Side-chain substitutions in a minibinder against a Paenibacillus DUF4358 protein

The binder covers a surface of the DUF4358 domain-containing protein from Paenibacillus that is built from helical segments and neighboring loops, where lysines and arginines lie among aromatic and small nonpolar side chains. All structures and binding effects described here are computed, and none has been measured in the laboratory.

Target sequence: MVSKKWVLIGFIMMIGLLSACSSNSAGQALTVAEIQNHMEQKVDFSGVQLRDEGELRKWYGIEPEILEGFVLYTATSNVKADELAILKVKDIRDIAGVMEQIEQRIQAQTVKFKDYRPEEYYLIEKHVLKSKGQFVFFAVSKEADGMEAAYDAAYSY

Starting binder, 80 residues: SMSDDELEEIDEELEIMLFWMLEDAEYLLREVRRMPGGDDEEDEEIKRRIIRFLKFVIDFLLRLLRRLRRRMRERQRRRQ

The two are predicted to dock like this:
């Protein structure tokens, strides 16, 4: 004999599953990890290393709590300017703030490399920074054009 | 005496250290600017002094980087 308590719990779990099934495929299907995977198949990442929430907060001043997901790569050596950030905000209204924080990062890097390391400064000057829906894409790299192409291709699905 | 190769290695290590110090100073400056404005003048003055100090530290470290790079270039020129 199954108590009414268990029937109710089963019904609540069924409703929860229906809500999960209503999560749409298009916008929800595209994740930072999917973009990262596409990009890693087409672009050489040997000179950069993956960073975590600590570096996102410290280098970029961005709180991870406003993000659905992110990947952040910076150069293995801190005297190289290579960076790649793909961020997905939870609320599209946070895009402007994220873009502003990345502009602040660009300025900080410009000041450090200008008149000091011309090759790195050149890469910073040719950065790619753009947003699309909930996503922000930022790249400083000799591979920046290829990274942008991979980002655009993944998003266009 | 130290060889040119040993001096170059030390200069490269100093360069990396100065970049780390710049990263820390920039982070601290951002955090101080994010602090809520004080409710009285004393708190606001303390915040302004800390910001001024951090800006001075950043500027000083940038000057050291430029001097370090000049030294490394001069050494390289003498080798040629």

The binder's first helix runs from target V79, Y116 and R117, past K112, to K58, W59 and G61. Its second helix rests on target V111, K112 and Y116. Each mutant is made from the current lead, initially the starting binder, and compared with it. Substitutions always refer to the binder.

If F19Q and R30M are introduced together, the target is predicted to find the binder a far looser partner. In the lead, F19 lies against target N78, V79, K112, F113 and Y116, while R30 hydrogen-bonds to the backbone of K58 and W59. The mutant cannot be placed reliably on the target. A polar amide in a largely nonpolar site and the loss of arginine's hydrogen-bond donors are both plausible causes, and the pair is dropped.

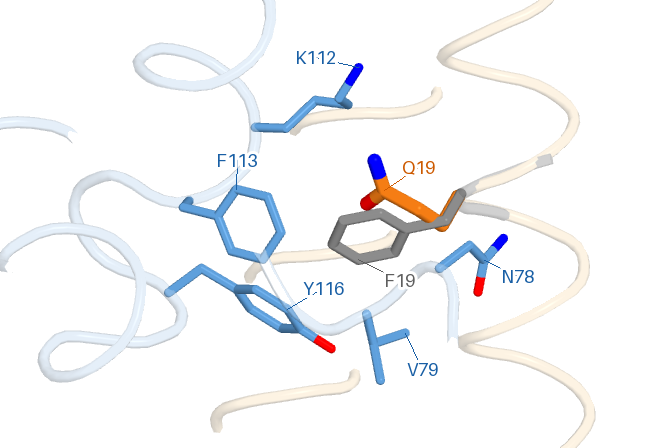
F19Q, laid onto the earlier design's pose near target N78, V79, K112, F113 and Y116, with the old side chain gray, the new one orange and target residues blue. Throughout, dashed lines are the polar contacts of just the one model drawn; the discussion ignores those that don't recur across predictions.

The pair E23D and D24E seems, in the model, to help binding. The shorter D23 keeps the salt bridge to target K112, gives up the one to R105 and now packs against W59. The longer E24 still pairs with K58. Elsewhere, binder E26 loses its bridge to K112, and R69 comes close to the like-charged R117. The acids may fit their partners better at these lengths, although this mutant cannot apportion the gain. It becomes the current lead.

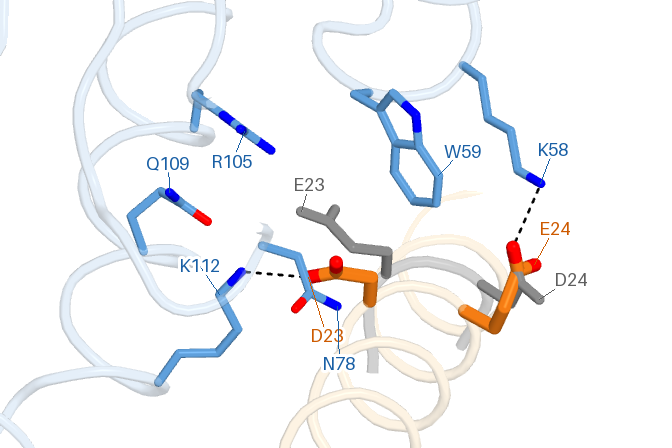
E23D and D24E with target K58, W59, R105 and K112.

The variant carrying Y27Q and R30D is computed to bind much more weakly. Y27 had rested against target K58, and R30 had donated a hydrogen bond to that residue's backbone, which aspartate's side chain cannot do. No dependable model of the complex emerges, so the damage cannot be traced to either position. Neither substitution is kept.

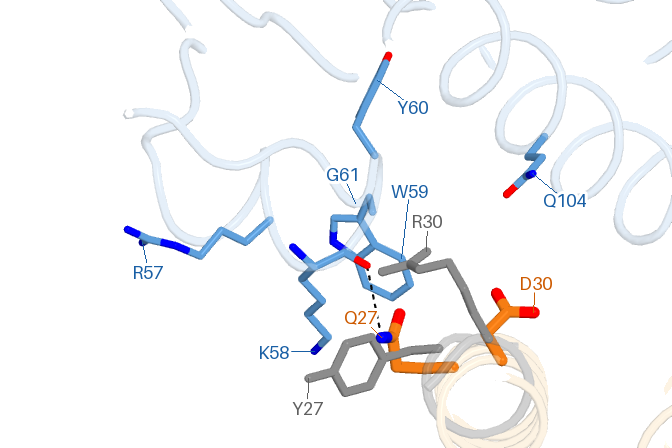
Y27Q and R30D with target R57, K58, W59 and G61.

Relative to the current lead, Y27L with R69L makes a far poorer predicted binder. L27 touches target W59 as well as K58, and L69 stays against Y116 while removing the positive charge near R117. These changes look harmless or helpful, so the contacts do not explain the result. The lead stands.

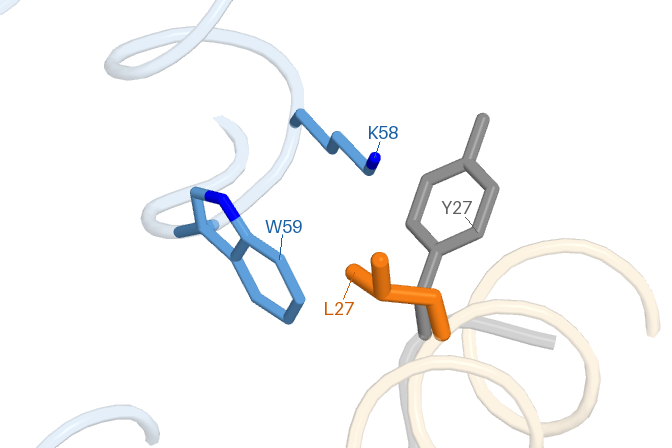
Y27L with target K58 and W59.

The predicted effect of E15R with W20H is a large reduction in binding. E15 had packed against target V79 and Y116, hydrogen-bonded to Y116 and formed a salt bridge with R117, whereas W20 only grazed N78. The mutant has no trustworthy bound arrangement and is discarded. Placing a positive charge beside R117 is a likely liability, but a contribution from histidine cannot be excluded.

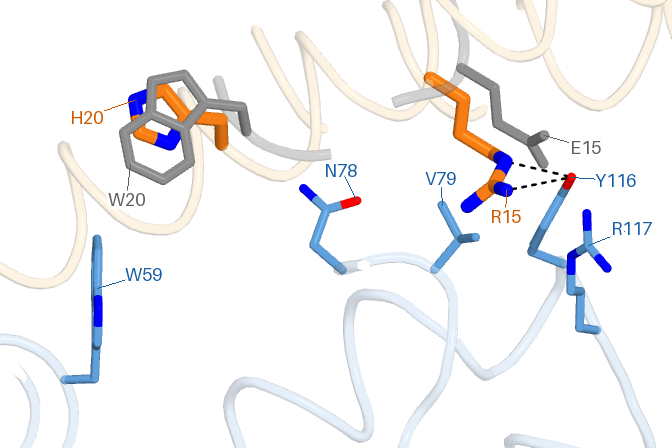
E15R and W20H with target W59, N78, V79, Y116 and R117.

With E26D and R69K built in, the binder is expected to be a tighter partner for the target. Position 26 withdraws from packing against target A108 to a marginal touch. K69, like the arginine before it, lies on Y116 and near the positive R117. The contacts offer no clear reason for the gain, and both substitutions pass into the new lead.

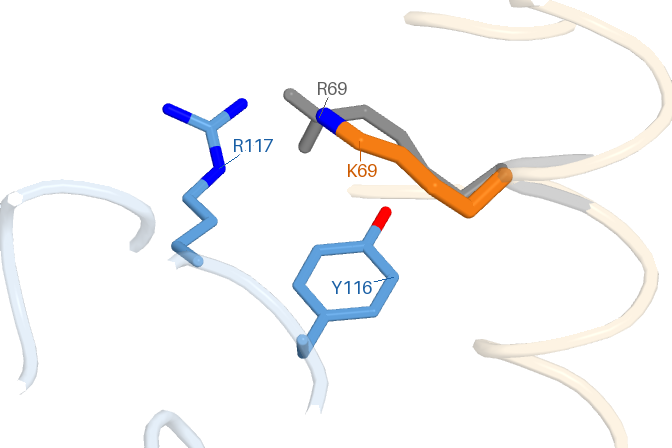
R69K with target Y116 and R117.

Y27R alone appears, by prediction, to hurt binding badly. The arginine packs against target K58 and W59 but brings its positive charge close to that of K58. Farther along the helix, binder E15 and F19 lose contact with Y116, which binder L62 now touches. Charge repulsion and loss of the flat ring that lay along the lysine may both contribute. The ring would also be a common explanation for the glutamine and leucine mutants, and tyrosine is retained.

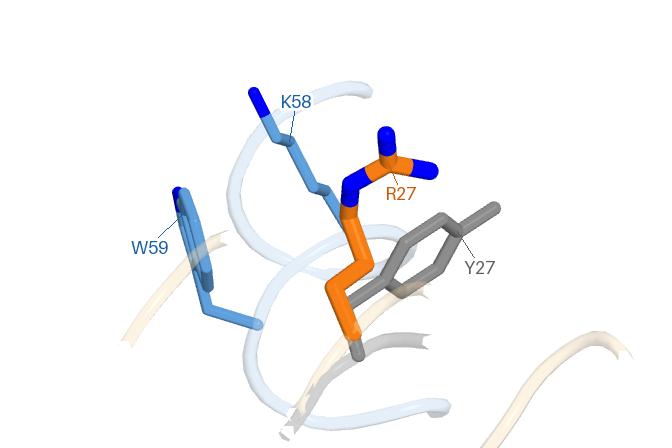
Y27R with target K58 and W59.

The W20Y and Y27R variant is likewise modelled to bind far more weakly. Y20 brushes target K58 and N78, where tryptophan brushed N78. R27 again sits near the charge of K58, and the same Y116 contacts disappear. Since Y27R suffices for a large loss, this rejected mutant says little about position 20 except that tyrosine there provides no rescue.

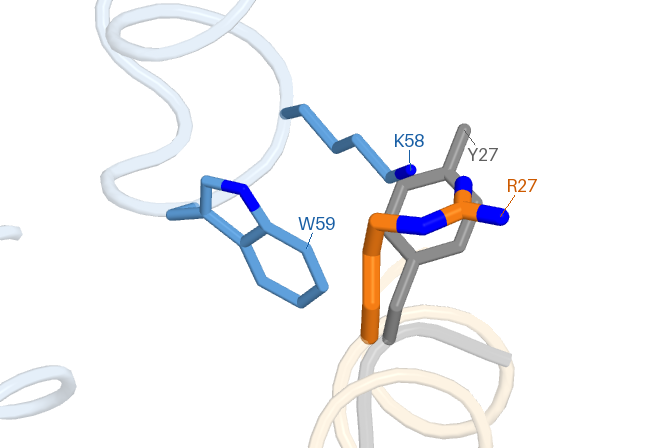
Y27R in the double mutant, with target K58 and W59.

Set against the current lead, E15V with D26V gives a poorer predicted binder. V15 still touches target Y116 but loses the hydrogen bond to it, the packing on V79 and the salt bridge to R117. V26, like aspartate, scarcely reaches A108. The lost interactions point toward position 15, though the two substitutions are not separated. Neither is carried forward.

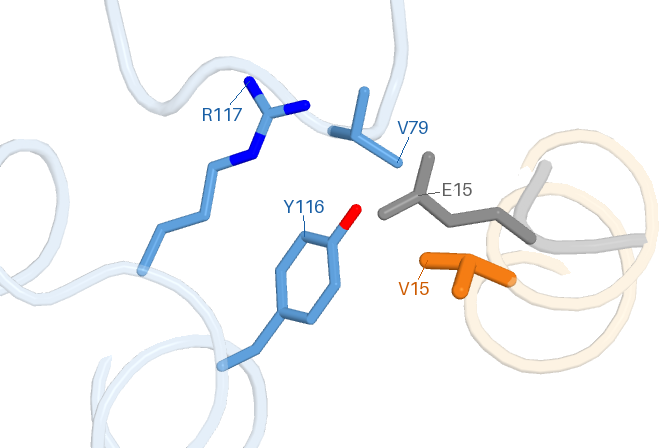
E15V with target V79, Y116 and R117.

The computed effect of I16V on binding is essentially neutral. Both residues hydrogen-bond to target N78 through the backbone, an interaction that presumably does not need isoleucine's extra carbon. The lead keeps I16.

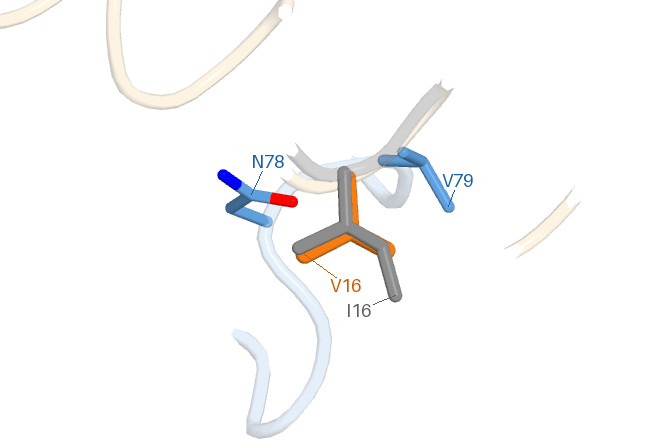
I16V with target N78 and V79.

If E15D and I58F are engineered into the binder, the target is expected to find it a much looser partner. D15 preserves the salt bridge to target R117 but no longer reaches V79 or Y116. On the second helix, F58 packs against V111, which isoleucine hardly met, and binder L62 replaces F19 against Y116. The acid may be too short, or the new ring may disturb the fit between the binder's helices. The pair is set aside.

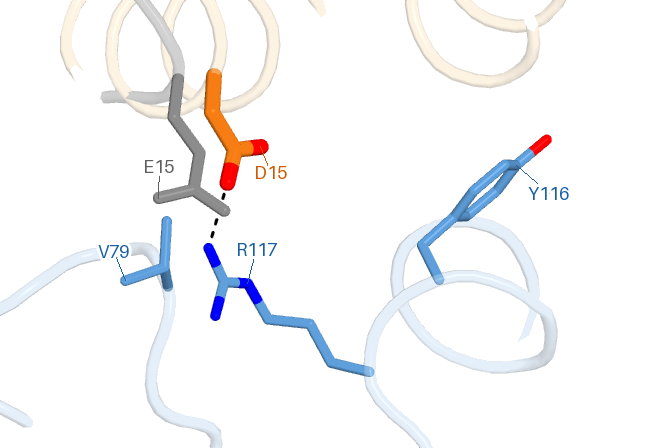
E15D with target V79, Y116 and R117.

The reversion D23E seems to hurt predicted binding. Glutamate keeps the contact with target W59 and the salt bridge to K112, but loses aspartate's packing against K112. The shorter acid apparently sits more snugly between the two. This supports a role for position 23 in the earlier gain from E23D and D24E, and D23 stays.

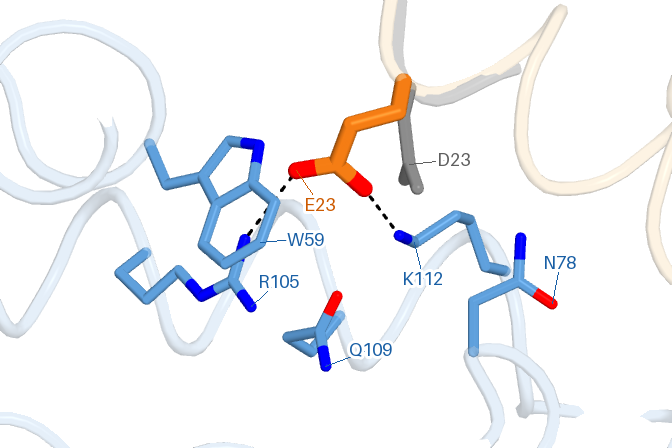
D23E with target W59, R105 and K112.

All told, the E24N variant is predicted to bind about as well as the current lead. The salt bridge to target K58 becomes a hydrogen bond, suggesting that a neutral polar partner serves this lysine adequately. E24 remains in place.

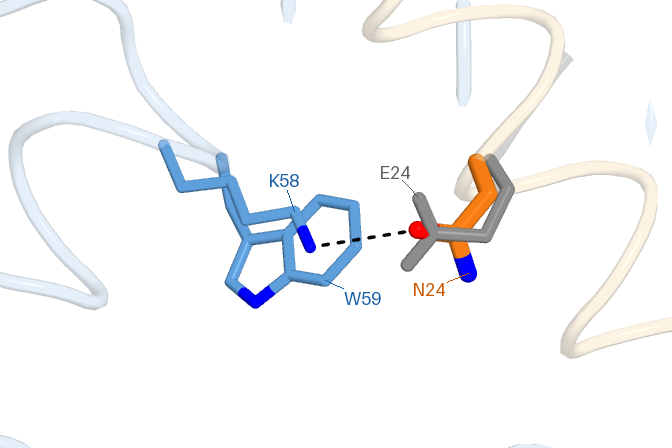
E24N with target K58 and W59.

Relative to the current lead, D26F makes a better binder in the prediction. Aspartate only skimmed target A108, whereas phenylalanine packs against both A108 and V111, probably covering nonpolar surface that the smaller residues leave open. Binder R30 gains a hydrogen bond to the R57 backbone and contact with G61, and R34 bonds to the G61 backbone. E15 and F19 lose their Y116 contacts, so that loss, also seen with Y27R, need not be damaging in itself. This mutant becomes the lead.

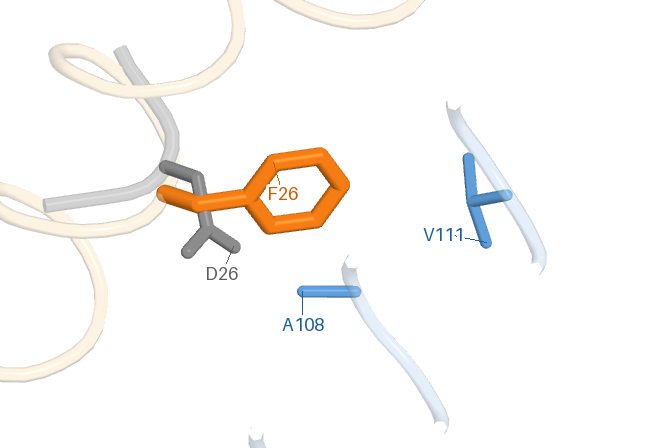
D26F with target A108 and V111.

The modelled effect of L22P with L62V is a steep reduction in binding. P22 touches target V111 as well as K112, while V62 keeps V111 but loses leucine's packing and backbone hydrogen bond with Y116. The binder shifts on the target. Although some new polar contacts form, E15 leaves V79 and R117, and I16 lets go of N78. Proline lacks the amide hydrogen a helix needs and may distort the first helix, but the smaller valine could also matter. Both leucines are kept.

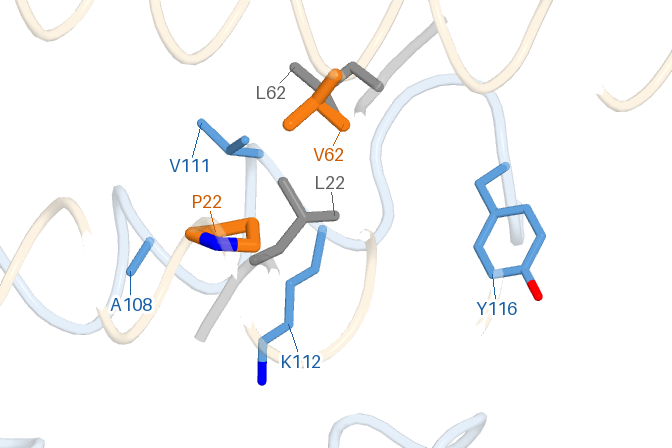
L22P and L62V with target A108, V111, K112 and Y116.

With F19M introduced, the target is predicted to find the binder a tighter partner. Methionine keeps the contacts with target N78, V79, K112 and F113 and adds Y116. Binder E15 regains its packing and hydrogen bond with Y116 as L62 releases that residue, and F26 now also touches K112. A flexible nonpolar chain may conform to this site better than a rigid ring, without the polarity of the glutamine tried earlier. The substitution is adopted.

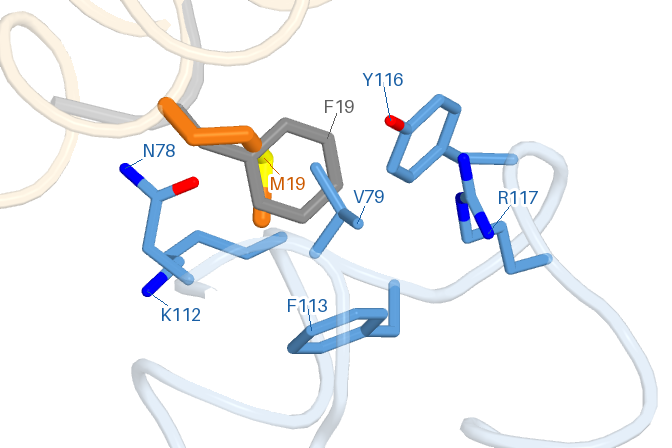
F19M with target N78, V79, K112, F113, Y116 and R117.

This mutant is the best design overall, with a confidently modelled interface and far better predicted binding than the starting binder. It differs from the start by F19M, E23D, D24E, E26F and R69K.

Final binder: SMSDDELEEIDEELEIMLMWMLDEAFYLLREVRRMPGGDDEEDEEIKRRIIRFLKFVIDFLLRLLRRLKRRMRERQRRRQ

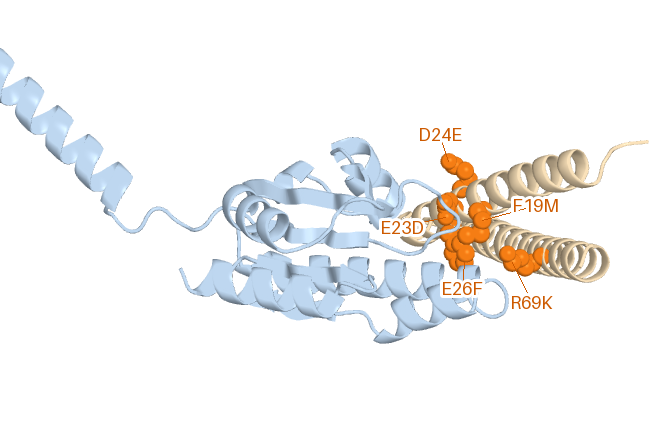
The final complex, with the target pale blue, the binder pale orange and the side chains that differ from the start as orange spheres.

The predictions favor a first helix that meets this target with nonpolar side chains flanked by well-placed acids. Single substitutions support methionine at binder position 19 against target V79, F113 and Y116, phenylalanine at 26 over A108 and V111, the short aspartate at 23 between W59 and K112, and tyrosine at 27 along K58. Evidence from paired substitutions, which is less direct, favors glutamate at 15 to reach both Y116 and R117, arginine at 30 to bond to the backbone around K58, and leucine at 22 and 62. On the second helix, L65, R66, K69 and R73 line the target's V111 to R117 stretch, though none is tested alone. Position 16 tolerates valine, and position 24 accepts an acid or an amide.

The predictions argue most directly against arginine at 27 beside target K58 and against lengthening the acid at 23. More tentatively, they disfavor reversing, removing or shortening the acid at 15, putting a polar residue at 19, replacing R30 and placing proline within the first helix.